User: The target is the Mor transcription activator domain-containing protein from Bacillota.

Target sequence: MGYKNGRDVLPRELLRELQKYIQGELVYIPKEGTARAGWGENNGTRSELRKRNHEIYHRYTNGAKIEELVSRYHLSEDSIRKIIVKTSHEQTC

Starting binder: SPKEIAIIRIRNKIKTADLPQDLKDTLNQIVEILDQRDYFSSKEKNKIKDGLLKILNTVQKMPSVSKSGKRALAEIIMLLFDLLNQ

Structure prediction before any mutation:
Amino acid sequence: MGYKNGRDVLPRELLRELQKYIQGELVYIPKEGTARAGWGENNGTRSELRKRNHEIYHRYTNGAKIEELVSRYHLSEDSIRKIIVKTSHEQTC
Amino acid sequence: SPKEIAIIRIRNKIKTADLPQDLKDTLNQIVEILDQRDYFSSKEKNKIKDGLLKILNTVQKMPSVSKSGKRALAEIIMLLFDLLNQ
């Protein structure tokens, strides 16, 4: 009879509510196939970091999983998450 | 305390954001849990962060949400990430 332990219920229920909100209130967004975009800019070192971060953001918005981005870019999950949020903010200036 | 100040700031940003009320209610539930609990496991933190990213991605694609609302959501999520990482 281990239903509803207080600690486990709160975070999981909130996560479930977030997922229900996404699926129930918002239109299902189909996963489109990979689009191959030609990236080829002759840049200095600073612009390579901005290019990387925009690429991470773009892949995420097109359905890439966090774990895939971690492997591809050799960054921690938290770094990937921070890059996605910060780049999203910059895009909506 | 710094936590209490951050929570007040986040609540005010949610209140004034140009976002759907159902989303504001969800964000306020997250804030309430962060306010009540002093400790989260790494798995709990990651689940909350991943949920917030899913909301961000979905809202960014909604034409009915203003650009200022989308920007406010990103700001709120950055502040929530800071709280979760303390």

Every structure and binding effect discussed here is predicted by computation, not measured.

Is the binder predicted to bind better or worse with its lysine 61 swapped to tryptophan?

Advisor: Worse. Lys61, on the binder's third helix, only grazes the target's Thr61, and with tryptophan no reliable bound arrangement emerges. The bulky ring may be hard to fit there. The starting binder remains the template, the best design so far, on which each swap is made.

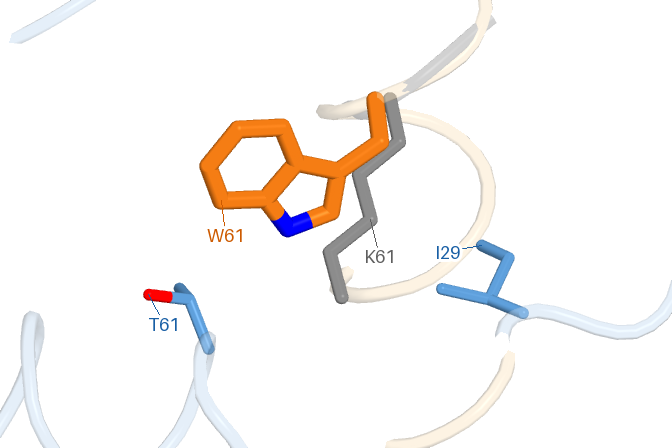
Lysine 61 to tryptophan, with the old side chain gray, the new one orange, and target Ile29 and Thr61 blue. Each close-up shows one of several predicted models, with close polar atoms joined by dashes; the text goes by what most predictions agree on, which may be fewer bonds.

User: Does lysine 61 to arginine improve predicted binding?

Advisor: No, it is a regression. Arginine keeps the positive charge, yet the light touch on target Thr61 gives way to an uncertain placement of the binder. Charge alone seems not to be enough here.

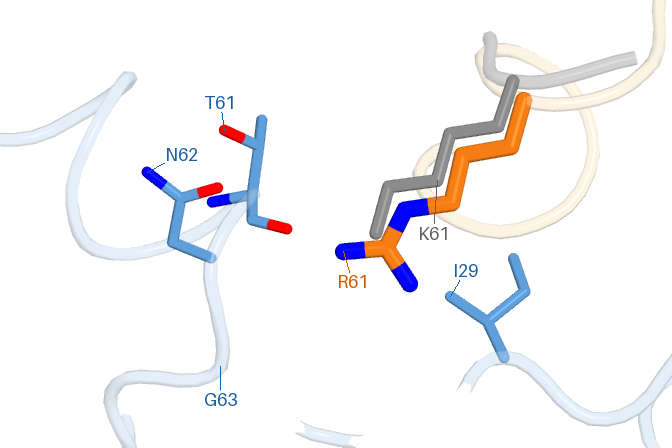
Lysine 61 to arginine, with target Ile29, Thr61, Asn62 and Gly63.

User: Summarise the expected effect of aspartate 50 to glutamate.

Advisor: Reduced predicted binding. Asp50, on the binder's third helix, forms a salt bridge with target Arg81, while the glutamate design has no dependable docking position. Glutamate has the same charge but is one carbon longer, which suggests that reach matters.

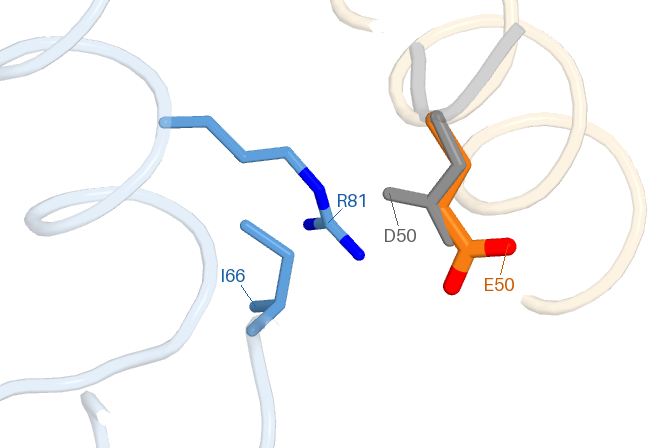
Aspartate 50 to glutamate, with target Ile66 and Arg81.

User: Is modelled binding impaired by lysine 67 to isoleucine?

Advisor: Not at all; it is predicted to improve. Lys67, on the binder's fourth helix, hardly meets target Thr92, whereas isoleucine rests against both Thr92 and Cys93. A branched, nonpolar side chain probably suits this end of the target better than a flexible, charged one.

The binder also shifts. Its Gln60 gains a hydrogen bond to target Thr92, and its Arg71 gains one to the backbone of target His89 while leaving Cys93. This design becomes the template.

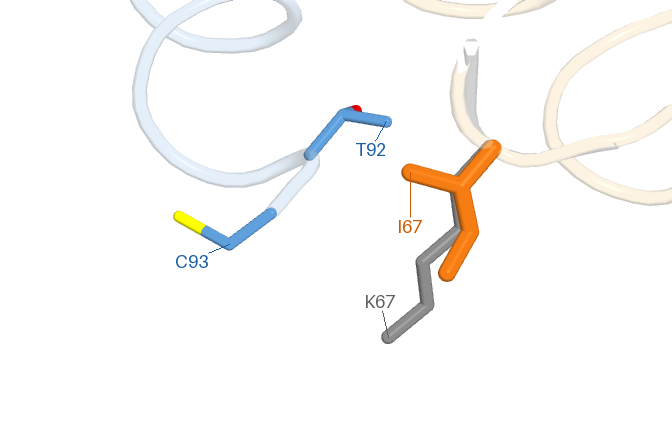
Lysine 67 to isoleucine, with target Thr92 and Cys93.

User: Choose a label for aspartate 50 to glutamine: beneficial, detrimental or neutral.

Advisor: Strongly detrimental, by prediction. A neutral amide cannot reproduce the salt bridge to target Arg81, and the binder cannot be placed with confidence. Taken with the glutamate design, this suggests that the position needs both a negative charge and a short side chain.

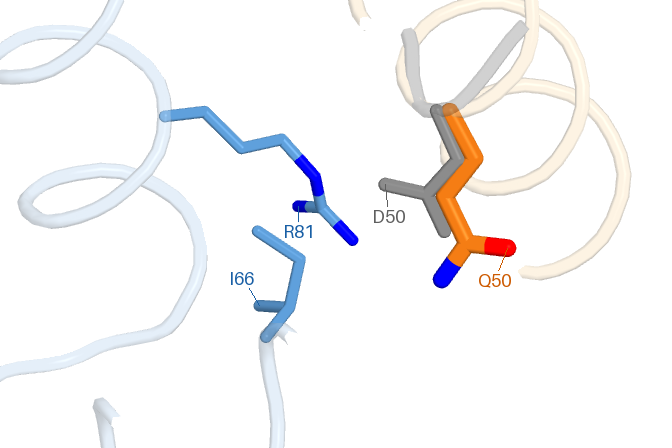
Aspartate 50 to glutamine, with target Ile66 and Arg81.

User: With threonine 26 to leucine, is computed binding stronger or weaker?

Advisor: Weaker, as modelled. Thr26, on the binder's second helix, lies against target Leu15 and hydrogen-bonds to Gln19. Leucine trades both for contact with target Leu18. It has no hydroxyl, and the new hydrophobic contact apparently does not make up for the losses.

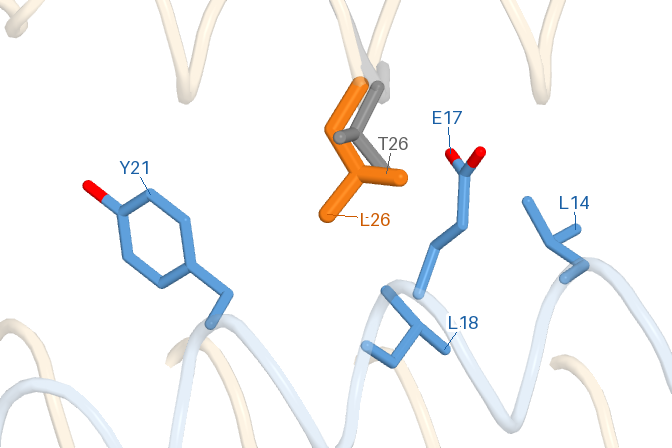
Threonine 26 to leucine, with target Leu14, Glu17, Leu18 and Tyr21.

User: Does phenylalanine 81 to leucine leave predicted binding better or worse than the template's?

Advisor: Far worse. The binder's Phe81, on the fourth helix, presses against the target's Arg81 and Val85, and with leucine no convincing complex emerges. Leucine is hydrophobic too, so the size and flat face of the ring are probably what count.

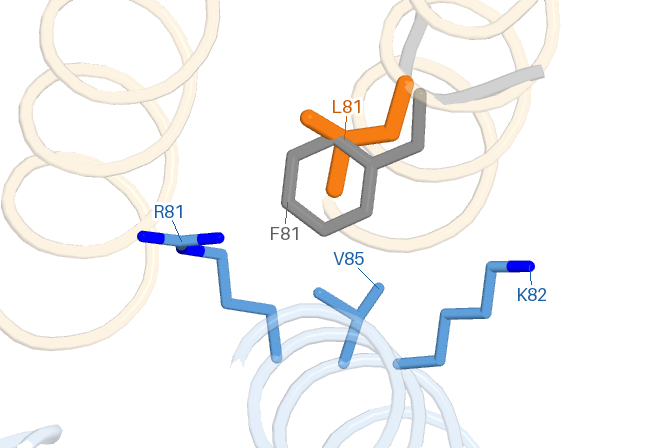
Phenylalanine 81 to leucine, with target Arg81, Lys82 and Val85.

User: Is lysine 70 to isoleucine an improvement?

Advisor: No, it is a large predicted regression. Lys70, on the binder's fourth helix, only brushes target Thr92, yet the isoleucine design has no well-defined placement. So slight a contact does not explain the loss. The same swap helps at binder position 67, so its value evidently depends on the site.

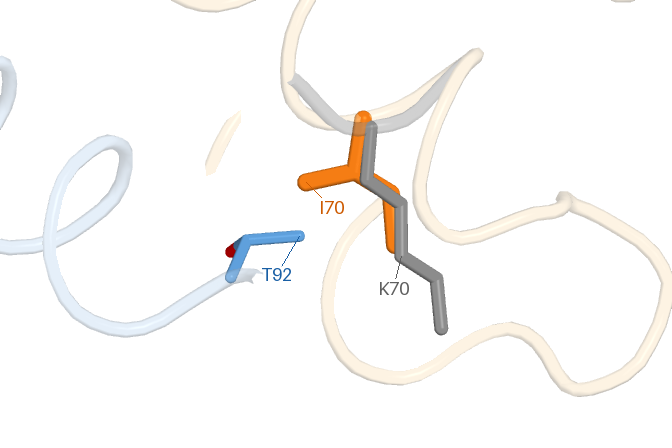
Lysine 70 to isoleucine, with target Thr92.

User: Sum up the consequence of glutamine 60 to methionine.

Advisor: Enhanced predicted binding. Gln60, on the binder's third helix, hydrogen-bonds to target Ser88 and Thr92, and methionine instead nestles against both. Its flexible, nonpolar chain may cover that surface without the cost of stripping water from an amide.

The gain comes even though binder Ile67 loses contact with target Cys93, and binder Arg71 loses its bond to the target's His89 backbone. Met60 joins Ile67 in the template.

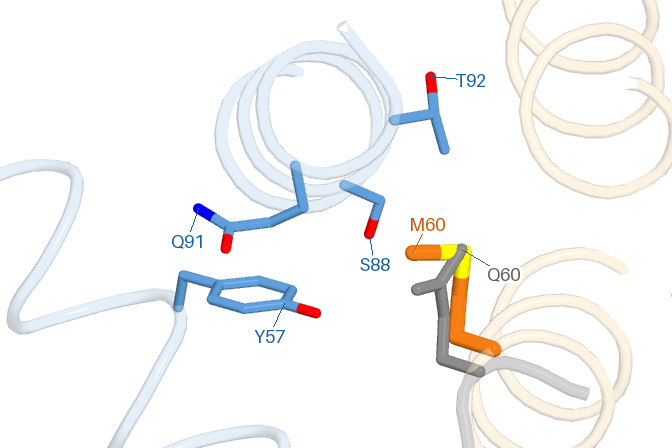
Glutamine 60 to methionine, with target Tyr57, Ser88, Gln91 and Thr92.

User: Does asparagine 85 to aspartate impair expected binding?

Advisor: No, predicted binding is greatly enhanced. Asn85, on the binder's fourth helix, just reaches target Asp78 and Lys82. Aspartate sits near Asp78, a pairing of like charges that should repel, so its contacts do not explain the gain.

Longer-range attraction to target Lys82 is conceivable, but no salt bridge appears. Binder Lys49 is also no longer close to the positive target Arg81, although that is equally true of the less favored Leu26 design. Asp85 is carried into the template.

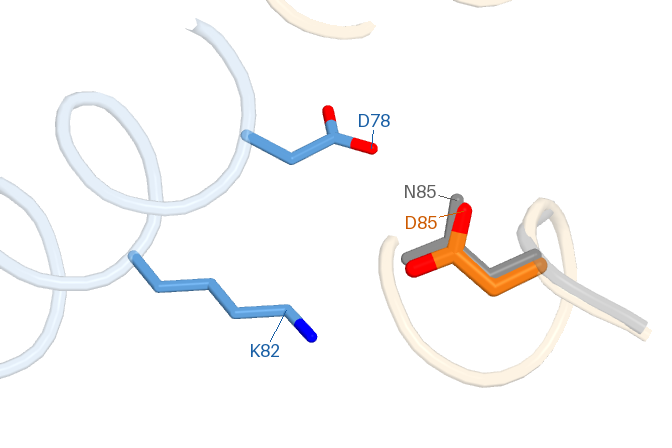
Asparagine 85 to aspartate, with target Asp78 and Lys82.

User: Is asparagine 46 to aspartate beneficial, detrimental or neutral?

Advisor: Neutral, by prediction. Asn46, on the binder's third helix, leans on target Arg81 and hydrogen-bonds to it. Aspartate keeps the packing and forms a salt bridge, but brings negative charge near target Glu77 and Asp78. Attraction and repulsion plausibly cancel, and the template keeps Asn46.

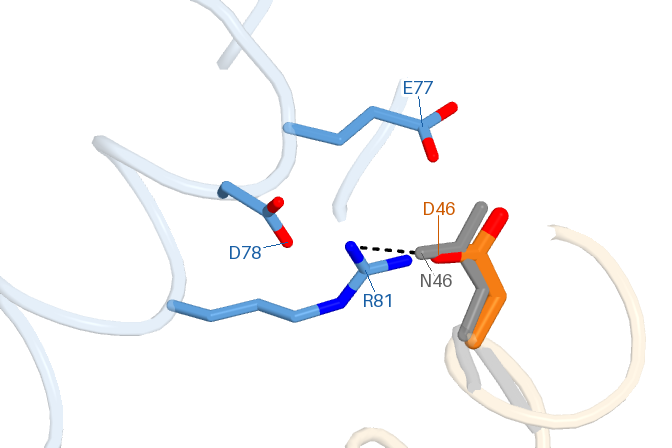
Asparagine 46 to aspartate, with target Glu77, Asp78 and Arg81.

User: Pick the word for modelled binding with lysine 61 to tyrosine: stronger or weaker?

Advisor: Much weaker, as predicted. In the current template, Lys61 hydrogen-bonds to the backbone of target Thr61, and with tyrosine the bound arrangement becomes doubtful. Since tryptophan and arginine also fare worse, lysine's slim chain and small charged tip may fit where broad, flat groups do not.

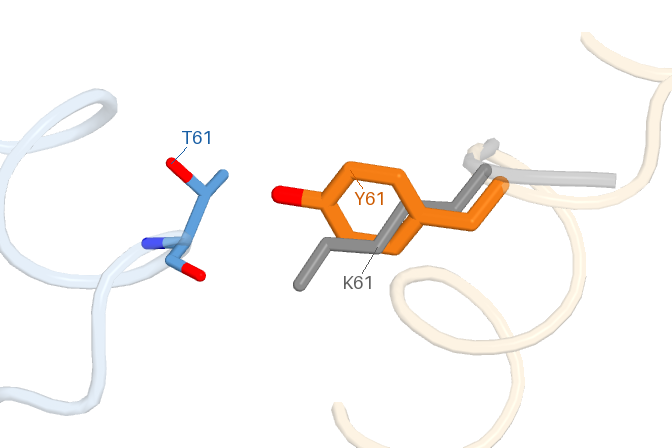
Lysine 61 to tyrosine, with target Thr61.

User: Tell me whether lysine 47 to aspartate does better or worse than the template.

Advisor: Neither; predicted binding looks about equal. The binder shifts, but neither residue at this position on its third helix keeps a consistent contact with the target. That may be why reversing the charge is tolerated. The template is unchanged.

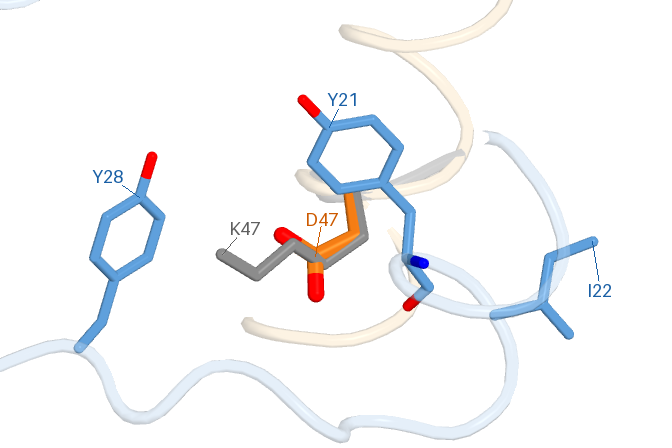
Lysine 47 to aspartate, with target Tyr21, Ile22 and Tyr28.

User: Does lysine 43 to isoleucine represent an improvement?

Advisor: No, computed binding declines. Lys43, on the binder's third helix, has no lasting partner on the target, while isoleucine settles against target Ile29 and the binder changes position. The added contact does not itself explain the decline, though the shift may spoil the fit elsewhere.

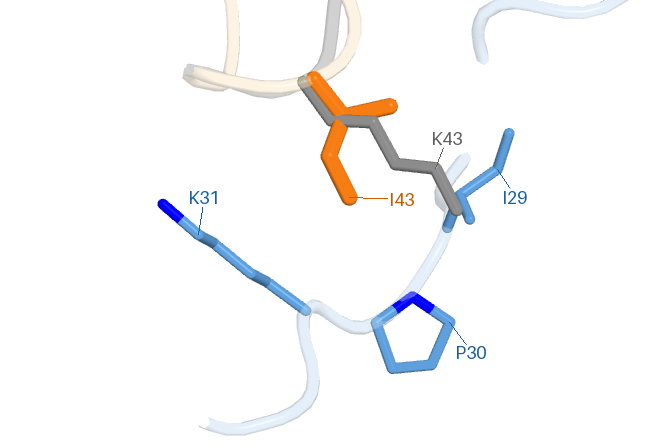
Lysine 43 to isoleucine, with target Ile29, Pro30 and Lys31.

User: Summarise what arginine 71 to tyrosine does.

Advisor: It reduces predicted binding. Arg71, on the binder's fourth helix, lies along target Thr92 and hydrogen-bonds to its backbone. Tyrosine bonds to target His89 instead and touches His89, Thr92 and Cys93.

The binder shifts and its Ala74 meets target Ser88, but its Glu75 loses both the hydrogen bond and the packing with target His89, and its Met78 leaves target Lys86. The ring may gain its contacts at its neighbors' expense.

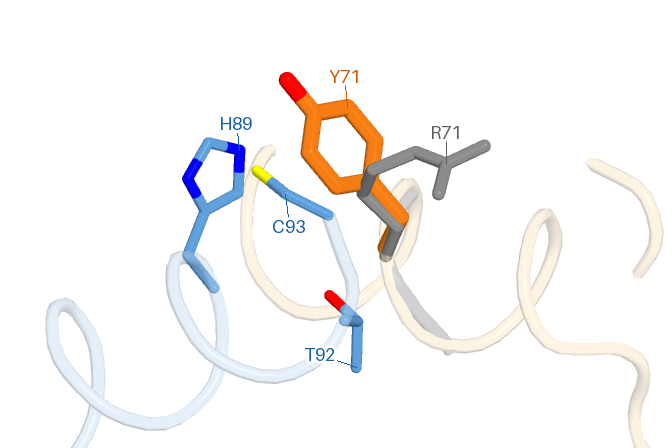
Arginine 71 to tyrosine, with target His89, Thr92 and Cys93.

User: Is predicted binding impaired by isoleucine 48 to lysine?

Advisor: Yes, severely. Ile48, on the binder's third helix, makes no stable contact with the target, and lysine only skims target Tyr21. Binder Lys54 gains a hydrogen bond to that tyrosine, and binder Thr58 meets target Leu14. These contacts do not account for the drop; replacing a hydrophobic residue with a charge may disturb the binder's own packing.

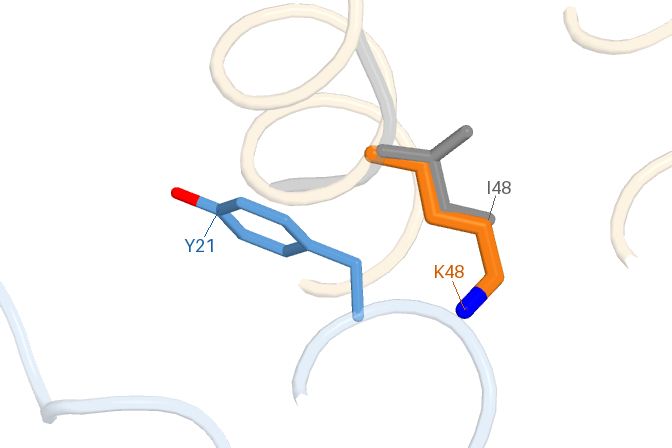
Isoleucine 48 to lysine, with target Tyr21.

User: Which design is best overall?

Advisor: The template combining lysine 67 to isoleucine, glutamine 60 to methionine and asparagine 85 to aspartate. It is predicted to bind far better than the starting binder, and its interface is modelled with confidence.

Its sequence: SPKEIAIIRIRNKIKTADLPQDLKDTLNQIVEILDQRDYFSSKEKNKIKDGLLKILNTVMKMPSVSISGKRALAEIIMLLFDLLDQ

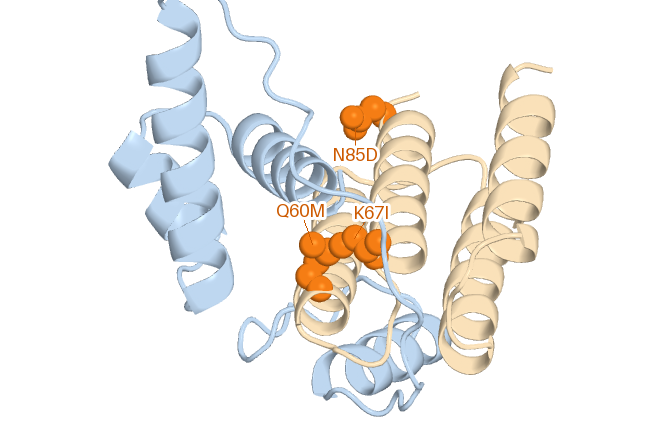
The whole final complex, with the target pale blue, the binder pale orange and the side chains that differ from the start as orange spheres.

User: What does this target want from a binder?

Advisor: The predictions favor laying the binder's third and fourth helices along the target's helical stretch from Asp78 to Thr92. At the charged end, they favor a short acid, binder Asp50, paired with target Arg81. Binder Asn46 also bonds to that arginine, with aspartate serving about equally, and binder Lys49 pairs with target Asp78. Aspartate is strongly preferred to asparagine at binder position 85, for reasons the contacts leave open.

Further along, they favor nonpolar packing: the binder's aromatic Phe81 on target Arg81 and Val85, its Met60 on target Ser88 and Thr92, and its Ile67 on that same threonine. Binder Leu53, Leu56, Ile77 and Met78 fill out this surface, though no swap tests them. Hydrogen bonds run from binder Lys61, Arg71 and Glu75 to target Thr61, Thr92 and His89, respectively.

Within the binder, the predictions argue against lengthening or neutralizing Asp50, shrinking Phe81, putting broader side chains at 61 or tyrosine at 71, and placing lysine at 48. They also discourage adding hydrophobic residues indiscriminately, since these help at positions 60 and 67 but hurt at 26, 43 and 70.